Side-chain edits in a minibinder against a Treponema TatD family hydrolase

The target is a TatD family hydrolase from Treponema sp.

Target sequence: MMYFDAHFHLVPSVEQWGKEVLLDFYKGNNYAITCAHNPDEFVEQDFFIKKNELEENIIQAFGIHPQLPMMINSAFLENLLKNKKIKLIGETGFDFFTEDFKEKKKEQNEAFHLSLELAASYNVPIVIHNRKGLDEMLKNTKELSKVPLVLFHSFAFSSREALSILNHNVNAVFSFSKQILNGNKKSLSCVQELPLDKIFLETDAPFQTLKGESFTNPSEIQRIYSAAAEIKKMSLESFCNEIGDNFKRIFYSL

Starting binder: MTYKEQDKKDRKIYRKKALRFLYNMEGGKSKEYKETDKSMKTMNPNELLYIISKLGNEYLAKN

Computed backbone of the complex, before any changes:
Amino acid sequence: MMYFDAHFHLVPSVEQWGKEVLLDFYKGNNYAITCAHNPDEFVEQDFFIKKNELEENIIQAFGIHPQLPMMINSAFLENLLKNKKIKLIGETGFDFFTEDFKEKKKEQNEAFHLSLELAASYNVPIVIHNRKGLDEMLKNTKELSKVPLVLFHSFAFSSREALSILNHNVNAVFSFSKQILNGNKKSLSCVQELPLDKIFLETDAPFQTLKGESFTNPSEIQRIYSAAAEIKKMSLESFCNEIGDNFKRIFYSL
Amino acid sequence: MTYKEQDKKDRKIYRKKALRFLYNMEGGKSKEYKETDKSMKTMNPNELLYIISKLGNEYLAKN
């Protein structure tokens, strides 16, 4: 079966699990998107992917993350797009979960609007990080609708709120993580209620651990798929095929 | 953790990242590596992130 992980972090995952674990997993029938947020991280992930011939398995993104929204990286982001080193921008958006993050709202907003402008101008998808900042998405649906596709990674809001985004003409898809294993009502409702062609799954490896875990392994994507298939009342094989078709349609045509 | 403690932690992390990046670009501990390492001893976290961004753009210009 083919598994697509809509969001993980390659460099930290290699640091945590070792390169052989990652190579053995991704040399199989496993695919992912990885986002880097600093230039050194991007160059390191690009080198790893190219050296190990994983370009077909792992799609690269770069973004100015809302938790460290350093506009000094705006030139690097634009240069990656100009030089066709990426076909996907991310992560960008808002994080108001802690006061420290909320204090960076001005810089988050600057990075977000630059990223939307670049995504629309270069006609590439964007990956959104959003914690406690849904209002900022709803305020900007006009600009979001100009981007060819918007992936709301690790979507943390209700199915009603996801449908509201879709009803504002945003070409949106939503990914869900290990939160569906932990009884999170919003994530469960989203997986159950959203159209199948609007759903992806992710690990956010090596992060987003459950109680008692230190780190998430990229291979846990299989466990997340099994849970999502049960929620959708589908066989695992049929569910993997449908999500795989979504991934190929959206991200392989880039 | 206080802001001052976070700055010291961030400074340590970003300096290590900048040195690793430069080492990989130069193929070892070049003259440029050694001079940049020395200059980074007095930089704050934002200045270190600027170094990383500058190295990133230099890498893209060459590759």

Every structure and every effect on binding described here is computed, not measured.

The first candidate changes binder leucine 60 to tyrosine, and it is probably a far weaker binder than the starting design, our initial reference. Leu60, on helix 3, rests against the target's Phe76, Asn79 and Leu80. With tyrosine there is no reliable model of the complex, perhaps because the large, rigid ring does not fit.

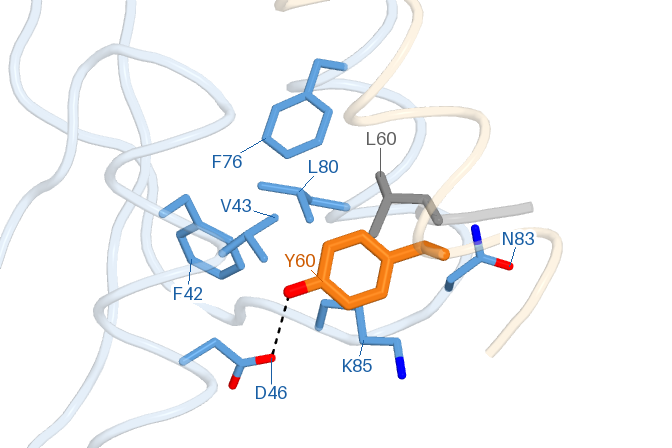
Leucine 60 to tyrosine, with the old side chain gray, the new one orange and target residues, including Phe76 and Leu80, blue. Dashes in these pictures mark polar contacts in a single prediction; the text follows the consensus of the predictions, so the two can differ.

Changing leucine 49 to methionine and serine 53 to phenylalanine appears to compromise predicted binding severely. On helix 3 of the reference, Leu49 meets target Met70, while Ser53 hydrogen bonds to target Asn73 and the Ile72 backbone. Phenylalanine cannot make those bonds, but the candidate's placement is uncertain and neither edit can be blamed alone.

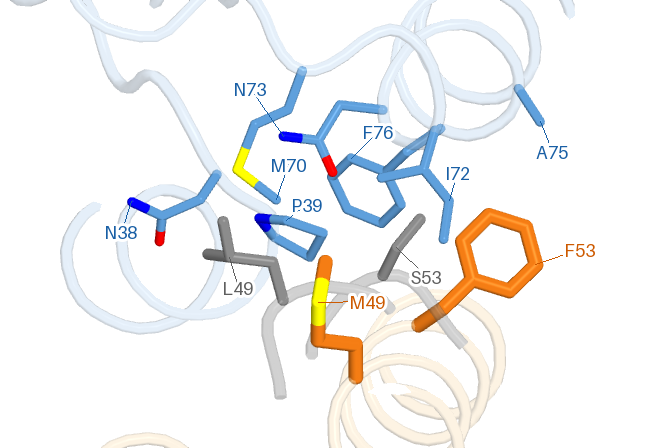
Leucine 49 to methionine and serine 53 to phenylalanine, near target Met70, Ile72 and Asn73.

For phenylalanine 21 to isoleucine with leucine 49 to alanine, the binding outlook is likely neutral, so the reference stays. On helix 1, Ile21 keeps target Asp40 and Val43 but gives up Pro39, while Ala49 loses target Met70. The binder shifts, bringing its Asn24 to target Phe47 and its Tyr59 to target Asp46, but breaking its Ser53 hydrogen bonds. Gains and losses may cancel.

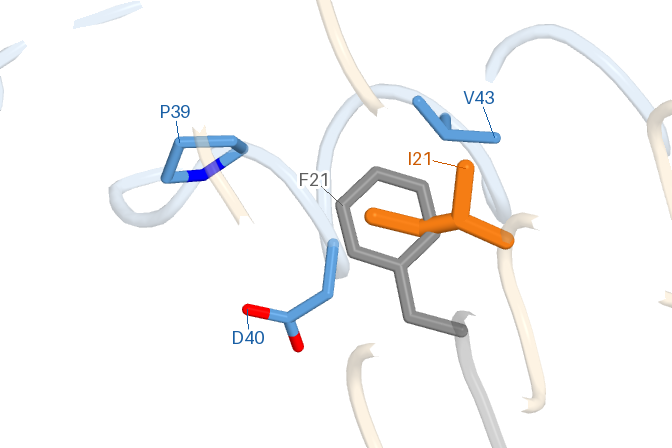
Phenylalanine 21 to isoleucine, beside target Pro39, Asp40 and Val43.

With tyrosine 14 to arginine and asparagine 57 to arginine, the binder is predicted to hold the target far less tightly. Its Tyr14 only grazes target Leu68, whereas its Asn57 lies against target Phe76 and hydrogen bonds to Asn79. Position 57 seems to have more to lose, though the edits are not separated and no dependable structure emerges.

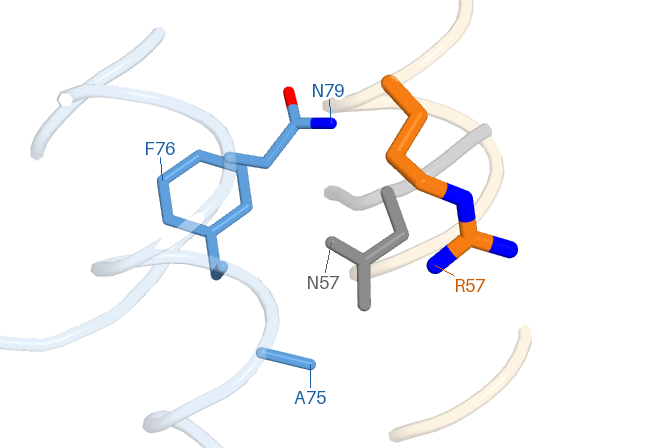
Asparagine 57 to arginine, with target Ala75, Phe76 and Asn79.

Next come glycine 56 to isoleucine and tyrosine 59 to arginine. Modelled binding is greatly diminished, and the binder cannot be placed with confidence. Its Gly56 just reaches target Pro39 and Phe76, and its Tyr59 covers target Val43. A branched side chain may crowd the space glycine leaves, or arginine may be a poor partner for the nonpolar valine.

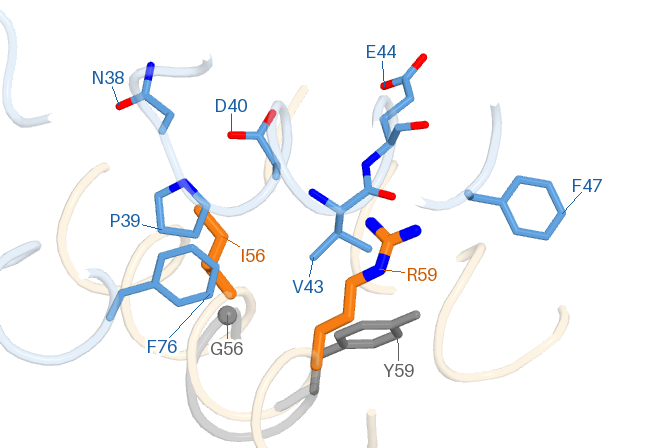
Glycine 56 to isoleucine and tyrosine 59 to arginine, overlaid on the reference pose near target Pro39, Val43 and Phe76.

When arginine 20 goes to alanine, predicted engagement with the target fades. Arg20, on binder helix 1, forms salt bridges with target Glu15 and Glu44. The candidate has no trustworthy pose, but losing a positive charge beside these acids is the natural explanation.

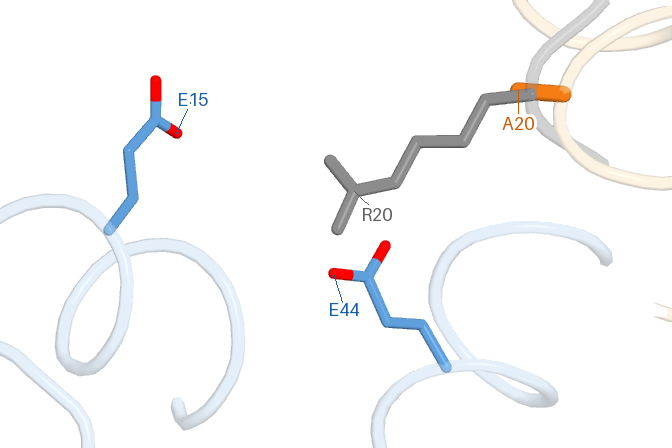
Arginine 20 to alanine, opposite target Glu15 and Glu44.

The candidate combining arginine 20 to lysine and phenylalanine 21 to isoleucine is predicted to be a much stronger binder, and it becomes the reference. Lys20 keeps only the salt bridge to target Glu44, and Ile21 sits on target Asp40 and Val43. The binder shifts again: its Asn24 meets target Phe47 and its Tyr59 hydrogen bonds to target Asp46, while its Ser53 loses both hydrogen bonds and its Ile52 leaves target Asp40. Both Ile21 candidates rearrange similarly, suggesting that the smaller side chain lets the helices resettle, but neither isolates the source of the gain.

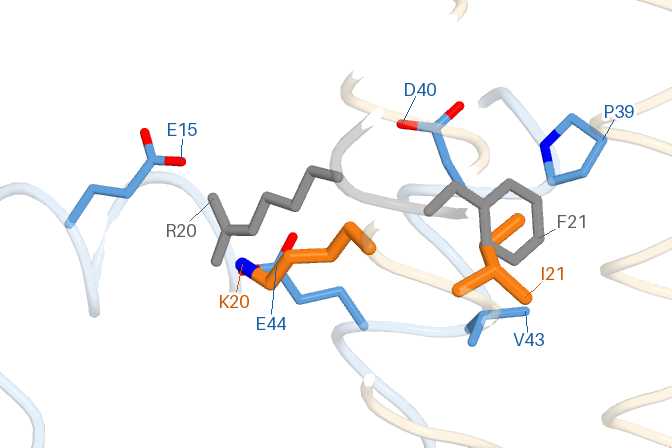
Arginine 20 to lysine and phenylalanine 21 to isoleucine, with target Glu15, Asp40, Val43 and Glu44.

On this background, serine 53 to phenylalanine with tyrosine 59 to tryptophan appears to reduce computed binding. Phe53 reaches target Ile72 and Ala75, and Trp59 adds target Phe42 and Phe76. However, the tyrosine's hydrogen bonds to target Asp46 and the Phe47 backbone disappear, and neighbouring contacts rearrange. The extra aromatic surface may not repay those losses.

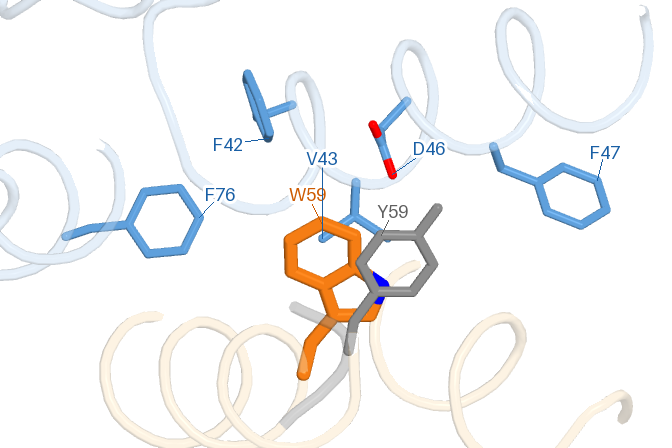
Tyrosine 59 to tryptophan, among target Phe42, Val43, Asp46, Phe47 and Phe76.

For glycine 56 to alanine with leucine 60 to proline, the predicted outlook is strongly negative, with no credible bound arrangement. In the reference, Leu60 contacts target Phe42, Phe76, Leu80 and Lys85, and its backbone hydrogen bonds to that lysine. Proline lacks an amide hydrogen and may distort helix 3, although the added methyl at binder position 56 could also contribute.

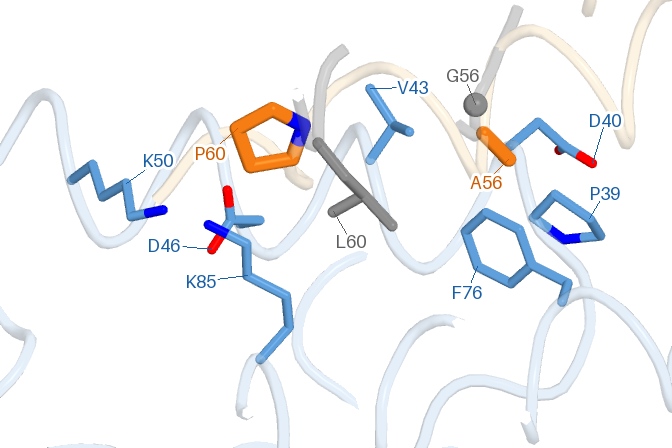
Glycine 56 to alanine and leucine 60 to proline, overlaid on the reference pose near target Val43, Phe76 and Lys85.

With serine 53 to valine and asparagine 57 to isoleucine, the binder is expected to bind more tightly, and both edits are carried forward. Ser53 has only glancing contacts in the shifted pose, whereas Val53 leans on target Ile72. Ile57 lies against target Asn79, giving up asparagine's hydrogen bond there and its contact with target Phe76. Together, the two compact nonpolar side chains seem to suit this target helix better.

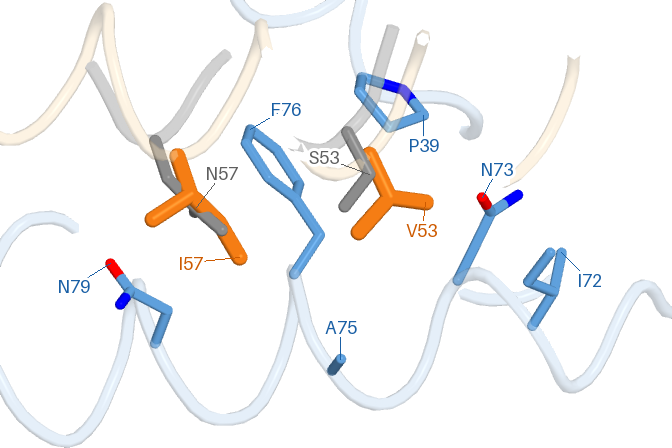
Serine 53 to valine and asparagine 57 to isoleucine, along target Ile72, Phe76 and Asn79.

Here the edit is asparagine 24 to isoleucine. Predicted binding is enhanced, making this the new reference. Asn24 touches only target Phe47, while Ile24 spans target Val43, Glu44 and Phe47. The gain belongs to this single edit, and probably comes from covering more nonpolar surface.

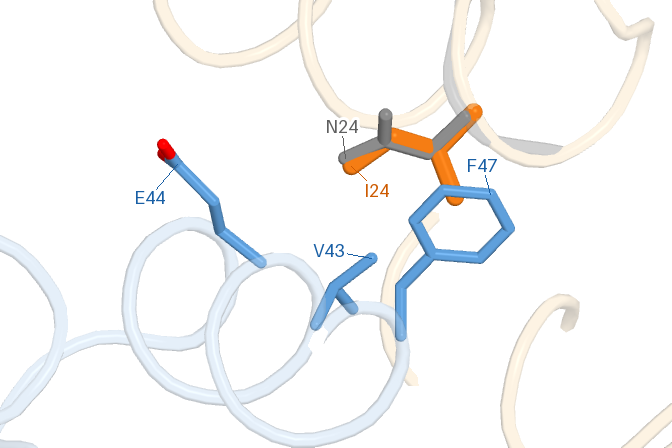
Asparagine 24 to isoleucine, facing target Val43, Glu44 and Phe47.

After isoleucine 57 to valine and leucine 60 to methionine, modelled engagement remains steady, and the reference stands. Val57 still meets target Asn79. The flexible Met60 retains target Phe42, Phe76 and Leu80 and extends to Asp46 and Lys85, but the wider reach brings no evident net benefit.

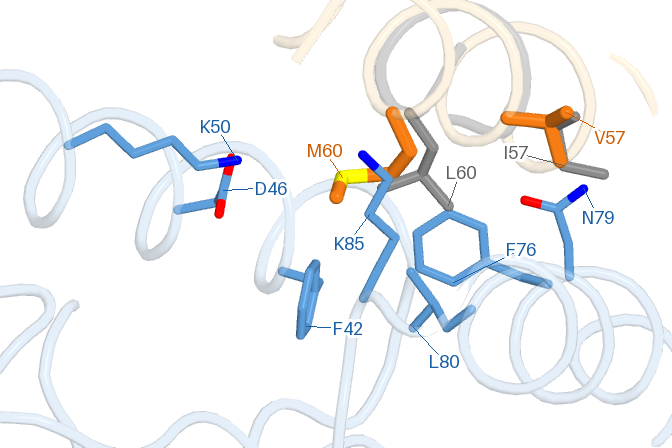
Isoleucine 57 to valine and leucine 60 to methionine, near target Phe42, Phe76, Asn79 and Leu80.

The candidate with isoleucine 57 to tyrosine and asparagine 63 to tryptophan is predicted to be a weaker binder than the reference. Tyr57 hydrogen bonds to the backbone of target Ala75 and Phe76. At the binder's end, Trp63 adds target Phe47 and keeps a backbone hydrogen bond to target Lys50. These contacts look favorable and do not explain the decline.

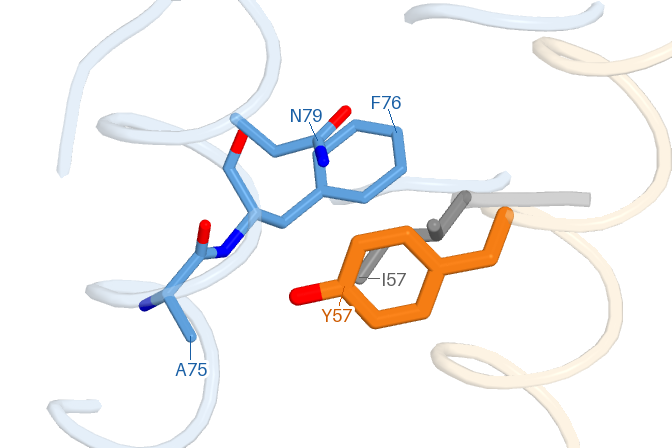
Isoleucine 57 to tyrosine, beside target Ala75, Phe76 and Asn79.

Leucine 60 to serine appears neutral in the prediction and is not kept. Leucine's packing against target Phe42, Phe76 and Leu80 gives way to faint contacts with Asn79, Leu80 and Lys85. Why this costs so little is unclear, but set against the tyrosine result, it suggests that the site tolerates a small side chain better than a bulky ring.

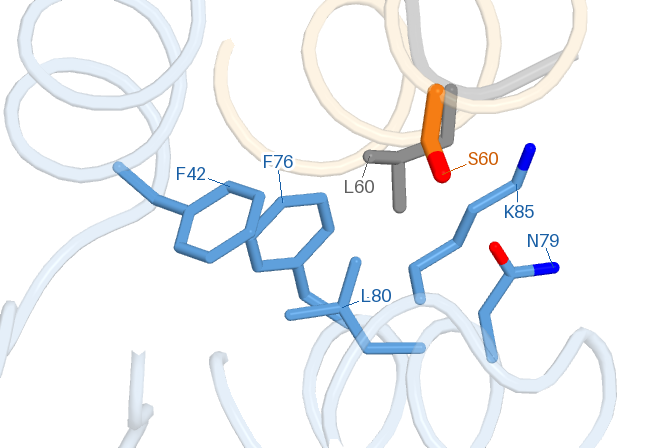
Leucine 60 to serine, with target Phe42, Phe76, Asn79, Leu80 and Lys85.

For leucine 49 to tryptophan with tyrosine 50 to phenylalanine, the computed outlook is neutral, leaving the reference unchanged. Trp49 keeps target Met70 and Ile72, adds Asn38 and hydrogen bonds to Asn73. Either ring at binder position 50 merely brushes target Ile72. The added contacts yield no apparent advantage.

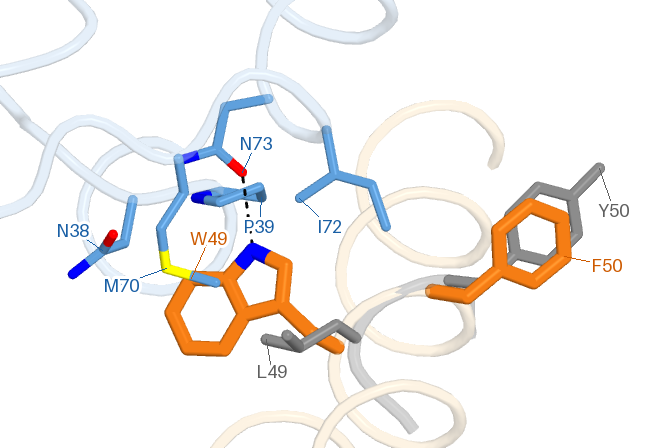
Leucine 49 to tryptophan and tyrosine 50 to phenylalanine, around target Asn38, Met70, Ile72 and Asn73.

With tyrosine 50 to methionine, the candidate is expected to bind about as tightly as the reference, which stays. Met50 makes fuller contact with target Ile72 than tyrosine does, so the unchanged result suggests a peripheral position.

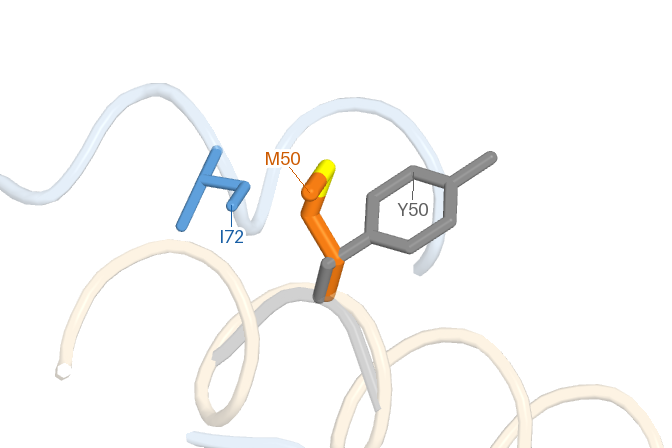
Tyrosine 50 to methionine, next to target Ile72.

Now take valine 53 to proline with leucine 60 to glutamate. Predicted binding is sharply diminished, and no convincing complex forms. Val53 had rested on target Ile72, and Leu60 on target Phe42, Phe76 and Leu80. Proline may disrupt helix 3, and glutamate would bring a charge to a nonpolar patch; either or both could be responsible.

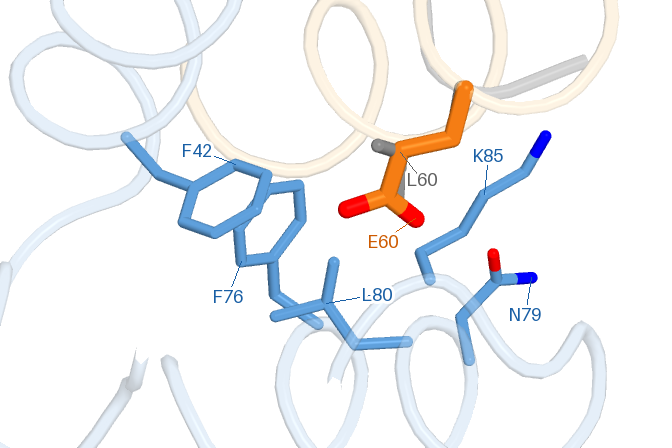
Leucine 60 to glutamate, overlaid on the reference pose near target Phe42, Phe76 and Leu80.

The best design overall carries arginine 20 to lysine, phenylalanine 21 to isoleucine, asparagine 24 to isoleucine, serine 53 to valine and asparagine 57 to isoleucine. It is predicted to bind far better than the start, with a confidently modelled interface.

Final sequence: MTYKEQDKKDRKIYRKKALKILYIMEGGKSKEYKETDKSMKTMNPNELLYIIVKLGIEYLAKN

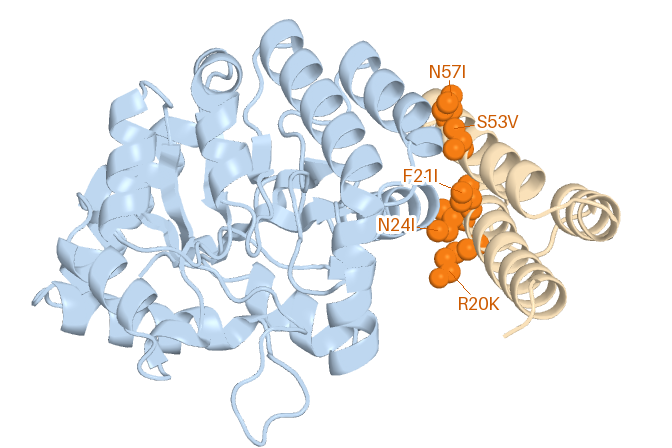
The whole final complex, with the target pale blue, the binder pale orange and side chains that differ from the start as orange spheres.

On binder helix 1, the predictions favor positive charges beside branched nonpolar side chains. Lys17 and Lys20 pair with target Asp40 and Glu44, while Ile21 and Ile24 cover the surface around target Val43 and Phe47.

On helix 3, they favor moderately sized nonpolar residues: Leu49 and Val53 by target Ile72, Ile52 on target Pro39, Ile57 on target Asn79, and Leu60 among target Phe42, Phe76 and Leu80. Binder Tyr59 adds hydrogen bonds to target Asp46 and the Phe47 backbone. Binder positions 49 and 50 seem fairly permissive, and position 60 accepts methionine or serine.

The predictions disfavor removing the charge at binder position 20 or placing tyrosine at 60. Less certainly, because the edits come in pairs, they also argue against proline in helix 3, replacing Gly56 or Tyr59, large side chains at 53 or 57, and glutamate at 60.